Target, an RNA-binding protein (or possibly one domain of it) from an unclassified Bacteroidota bacterium: MRRSNTQPISAILKLVFSDLNIEKKLKEVELMNSWEEVTGKFIAAKTKNMYIKNKVLYVSIESSVMRNELILLREGLINRLNEKCGQEVITGIVIR

Starting nanobody (VHH), 125 residues: QVQLVESGGGVVQPGRSLRLSCAASGSTSSIDIMGWYRQAPGKQRELVASIDIKRGRTNYADSVKGRFTISRDNSKNTMYLQMNSLKPEDTAVYYCYAVRWPRRPYSDDAFEIYWGQGTQVTVSS

The site was mostly helical, covering target residues around E37–I43 and E69–E83, with loop residues E88 and T91 nearby. It mixed hydrophobic side chains such as V38, L72 and L73 with charged ones such as E69, E75 and R80. Positions are numbered sequentially along each chain, not by an antibody scheme. All structures and binding changes here were computed, and none was measured.

The first variant was W101Q, in the binder's CDR3. The tryptophan had lain against target V38, L73, G76, L77 and R80 and hydrogen-bonded to the backbone of V38. The swap was disfavored by the calculation, and the complex could not be modelled reliably. Glutamine can donate a hydrogen bond, but probably could not replace a broad ring on this largely nonpolar patch.

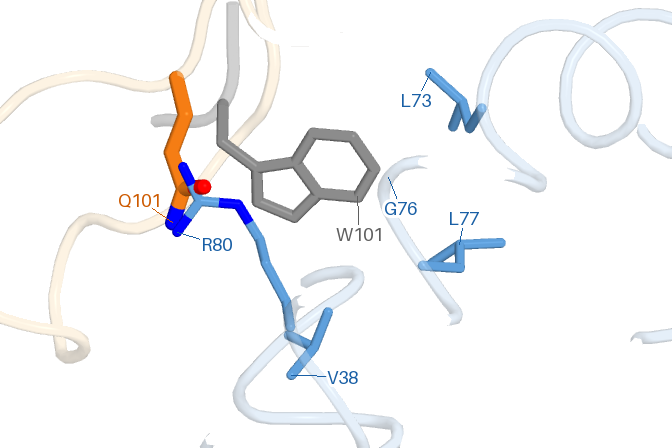
W101Q laid onto the earlier pose near target V38, L73, G76, L77 and R80, with the old side chain gray, the new one orange and target residues blue. Dashes in these pictures mark polar contacts in a single prediction; some don't hold up in repeat predictions, and the text doesn't count them.

D52S/V99L paired swaps in CDR2 and CDR3. Binder D52 had grazed target E75, G76 and N79, while V99 had rested on target L73. The modelled interface deteriorated, leaving no dependable placement. Leucine may have crowded L73, or serine may have been too short, but the two effects could not be separated.

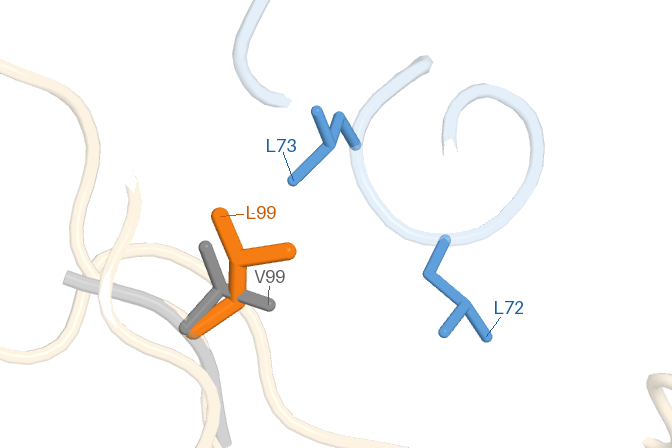
V99L laid onto the earlier pose, beside target L72 and L73.

D52L changed only the aspartate that skimmed target E75, G76 and N79. This variant was expected to be a weaker binder than the start. Its position on the target was uncertain; a purely hydrocarbon side chain plausibly suited these polar neighbors poorly.

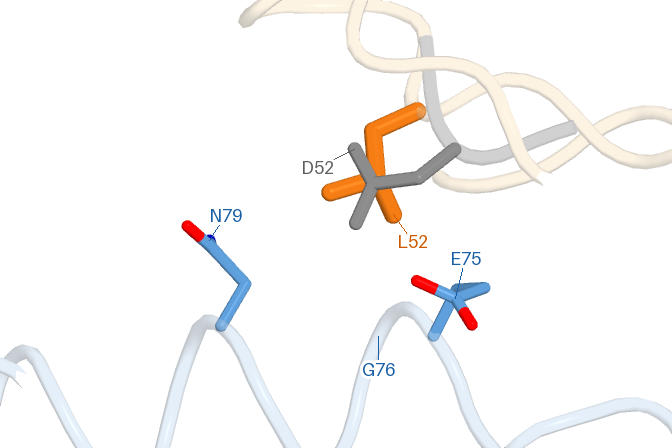
D52L with target E75, G76 and N79.

F111L replaced a CDR3 ring that had sat against target T39, I43 and L73. The calculation disfavored it and settled on no clear binding mode. Leucine kept the hydrophobic character, so the ring's size and flat shape probably mattered.

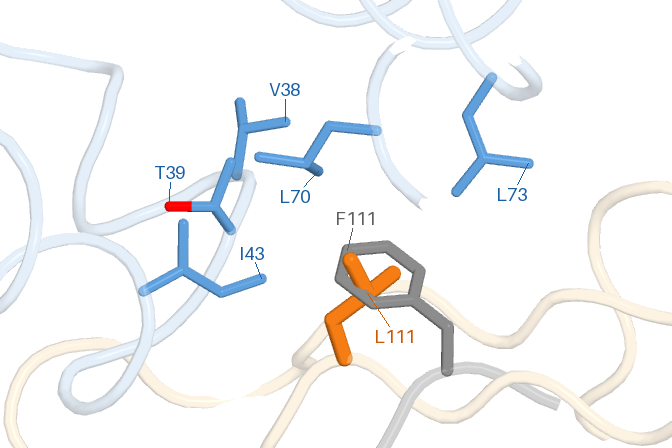
F111L among target V38, T39, I43, L70 and L73.

Y106D/S107A altered neighboring CDR3 residues. Y106 had touched target E36 and E37 and shared a main-chain hydrogen bond with E37, and S107 had made a similar bond with target K41. The modelled interface deteriorated, and no trustworthy structure of the pair emerged. An aspartate beside the glutamates may have been repelled, though neither swap was tested alone.

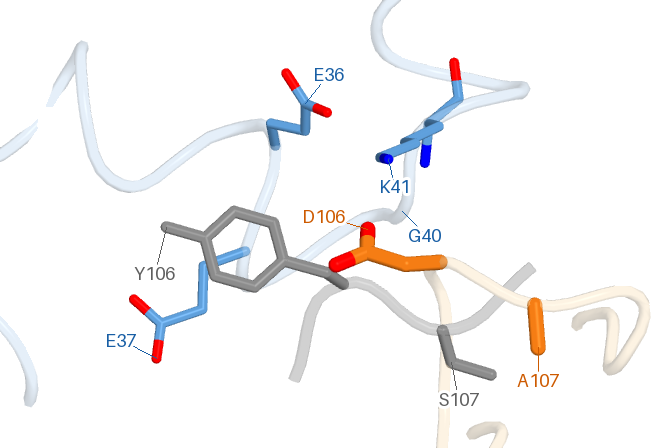
Y106D/S107A near target E36, E37, G40 and K41.

D52N/I113L combined conservative swaps, at the aspartate lightly touching target E75, G76 and N79 and at a CDR3 isoleucine resting on target E69. Predicted binding was essentially unchanged, so the start remained the running best. Both new residues kept their predecessors' contacts, consistent with their similar size. Elsewhere, gains such as binder D108 against target F42 came with losses such as the main-chain bond from Y106 to target E37.

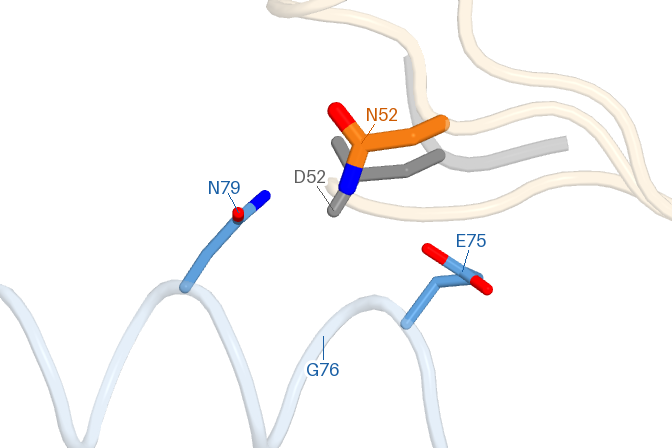
D52N beside target E75, G76 and N79.

R103D reversed the charge of a CDR3 residue that had no persistent contact with the target. The calculation strongly favored it, and it became the running best. The aspartate made no lasting contact either. Binder A110 now met target T39 and F111 reached target E69, while I33, P105 and Y106 lost contact with target L73, E37 and E36, respectively. These shifts did not explain so large a gain, which may have come indirectly from loop shape or overall charge.

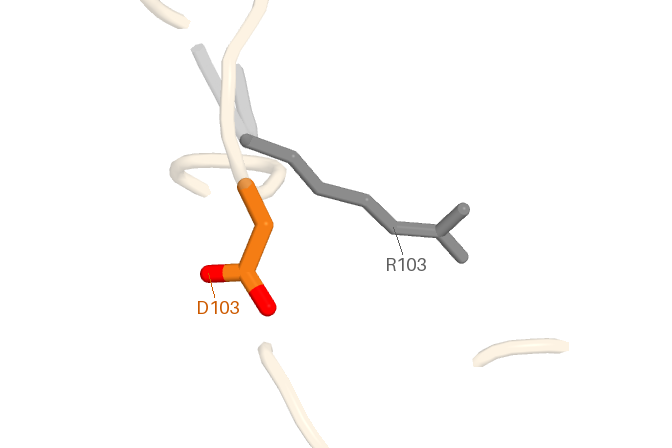
R103D, with no target residue close enough to be drawn.

D52F was made on this new background, where the aspartate hydrogen-bonded to target N79. A weaker binder was expected. The ring lay against target E75, G76 and N79 but could not make that bond, and binder F111 lost touch with target E69, although some contacts appeared elsewhere. Together with the earlier swaps here, this suggested that polarity served position 52 better than added surface.

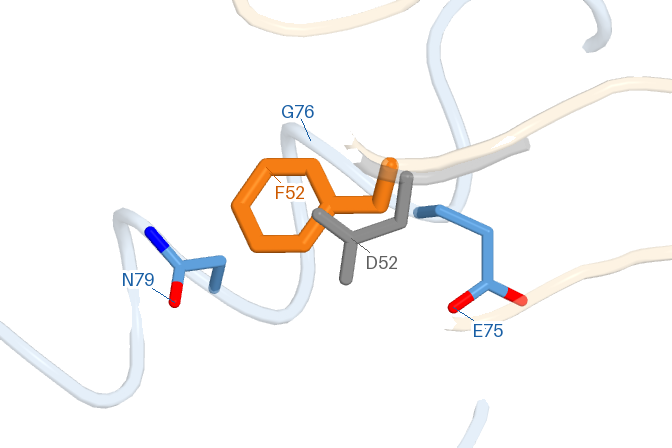
D52F against target E75, G76 and N79.

R55Y/Y97L changed a CDR2 arginine that had touched and hydrogen-bonded to target N79, and a CDR3 tyrosine that had rested on target L72 and bonded to its backbone. The modelled interface deteriorated sharply, with no credible docking left. Either swap could have removed an important polar anchor, and their shares were unknown.

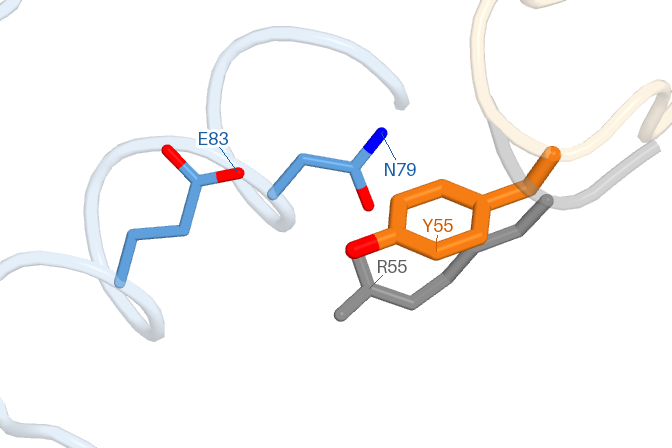
R55Y near target N79 and E83.

K54Q removed the charge from a CDR2 lysine that had formed a salt bridge with target E83. The calculation was indifferent, and the swap was not kept. Glutamine hydrogen-bonded to E83 instead, so a neutral polar partner seemed sufficient there.

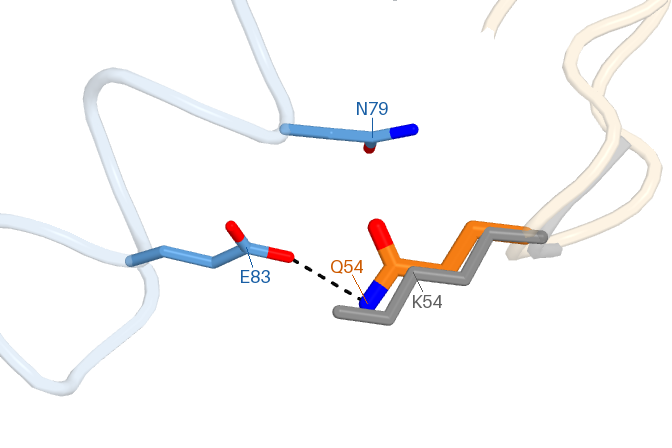
K54Q with target N79 and E83.

F111Y added a hydroxyl to the ring lying against target T39, I43, E69 and L73. The modelled interface improved, making this the running best, with R103D retained. Tyrosine kept those contacts and added a hydrogen bond to E69, the likely source of the gain: the ring still covered nonpolar surface while its tip found a carboxylate. Binder I113 also reached target L73 as W101 left it, and binder K54 came near the like charge of target R80.

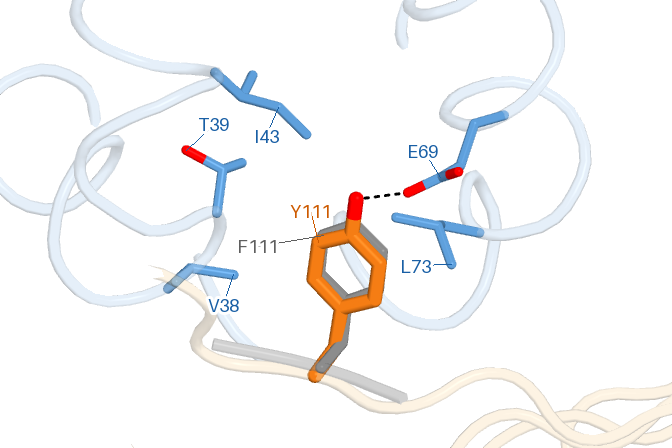
F111Y among target V38, T39, I43, E69 and L73.

Y111P then replaced that tyrosine, with its contacts to target T39, I43, E69 and L73 and its bond to E69. The variant was expected to be a much weaker binder and could not be placed with any certainty. Proline lacks both the aromatic ring and the hydroxyl, and its constrained backbone may also have distorted CDR3.

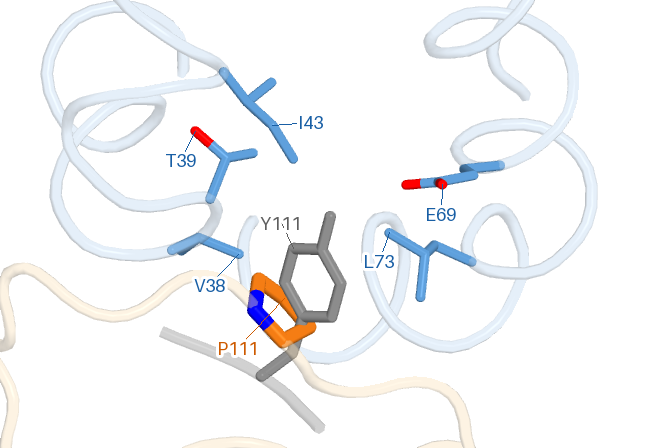
Y111P with target V38, T39, I43, E69 and L73.

A110L enlarged a CDR3 alanine that had nestled against target V38 and T39. The calculation disfavored the swap. Leucine only brushed T39 and G40, binder Y111 lost contact with T39, and binder D108 lost its main-chain bond to target K41. The larger side chain probably held the loop away from the surface.

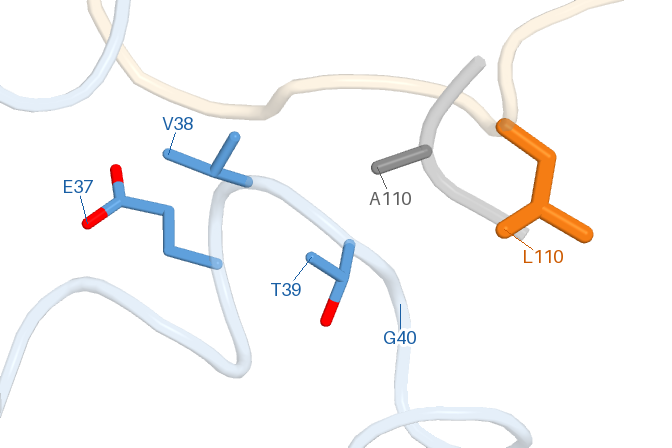
A110L near target E37, V38, T39 and G40.

W101K returned to the tryptophan, which now touched target V38, G76, L77 and R80 and still bonded to the V38 backbone. The modelled interface deteriorated severely, and no reliable arrangement was found. As with glutamine, losing the ring was the likely cause, perhaps compounded by a positive charge near R80.

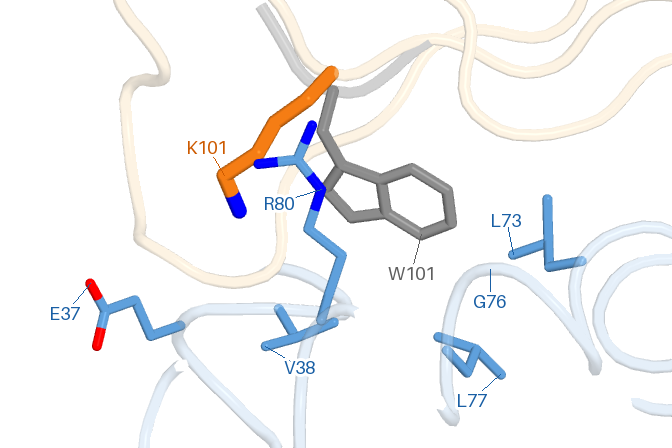
W101K laid onto the earlier pose near target E37, V38, L73, G76, L77 and R80.

D109N/E112D changed acidic CDR3 residues: D109 had only grazed target G40, and E112 had no steady partner. This variant was expected to be a stronger binder and became the running best. N109 lightly touched target T39, G40 and F42, while D112 stayed out of contact. Binder D108 gained a main-chain bond to target F42, framework L47 met target L72, and W101 regained target L73, though its ring left target V38 and Y111 left target I43. The loop may have seated better, but neither swap could be credited alone.

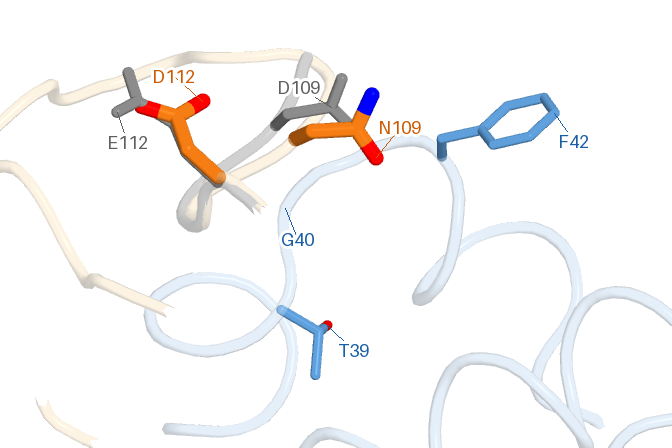
D109N/E112D with target T39, G40 and F42.

Y97F removed the hydroxyl from the tyrosine that lay on target L72 and hydrogen-bonded to its backbone. It was disfavored by the calculation. Phenylalanine kept the contact but lost the bond, and binder Y106 picked up target E37. The hydroxyl therefore appeared useful, which may also partly explain the result for R55Y/Y97L.

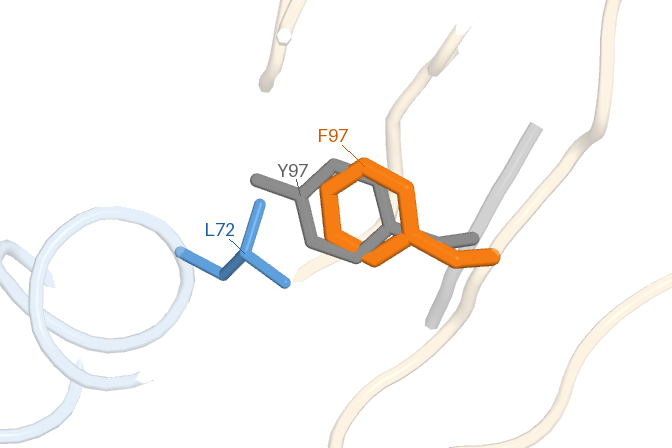
Y97F beside target L72.

N109L replaced the asparagine that skimmed target T39, G40 and F42. The modelled interface held level, and the running best stood. Leucine settled against F42, but this added hydrophobic contact brought no evident benefit.

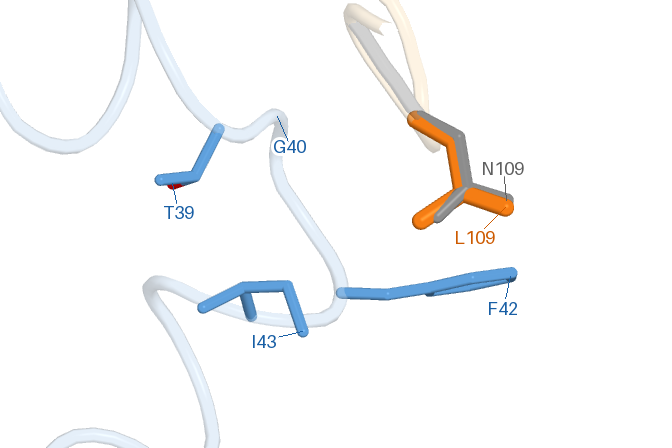
N109L near target T39, G40, F42 and I43.

The best design overall was R103D/D109N/F111Y/E112D. It was predicted to bind far better than the start, although its interface was modelled with only moderate confidence.

Final sequence: QVQLVESGGGVVQPGRSLRLSCAASGSTSSIDIMGWYRQAPGKQRELVASIDIKRGRTNYADSVKGRFTISRDNSKNTMYLQMNSLKPEDTAVYYCYAVRWPDRPYSDNAYDIYWGQGTQVTVSS

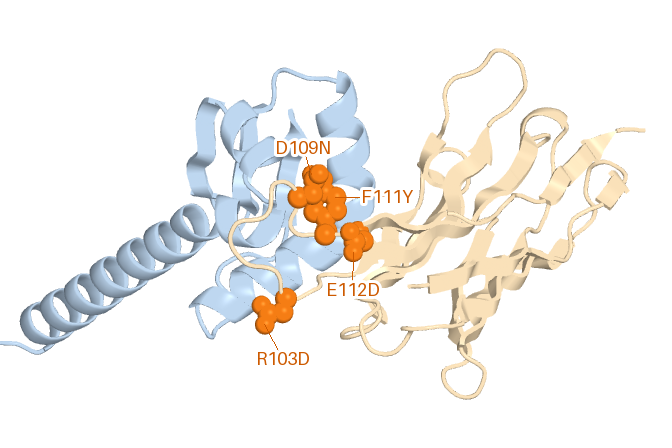
The whole final complex, with the target pale blue, the binder pale orange and side chains that differ from the start as orange spheres.

Against this target, the predictions favored aromatic side chains that also hydrogen-bond: W101 over target L73, G76, L77 and R80, bonded to the V38 backbone; Y111 over target T39 and L73, bonded to E69; and Y97 on target L72, bonded to its backbone. Binder V99, I113, L47 and W115 completed the hydrophobic cover of target L72 and L73, though their individual worth was not isolated. A small residue was favored at 110, where the binder's D108–A110 main chain bonded to target T39, K41 and F42.

At the polar edge, the predictions favored aspartate, or possibly asparagine, at 52 facing target N79, and accepted lysine or glutamine at 54 facing target E83. Binder D32 and R57 formed salt bridges with target R80 and E75 but were never varied. Aspartate was strongly preferred to arginine at 103 despite making no steady contact, and N109 with D112 was favored as a pair, with leucine tolerated at 109. The changes to avoid, by these predictions, were removing the rings at 101 or 111, dropping the hydroxyl at 97, adding bulk at 110 and placing hydrophobic side chains at 52.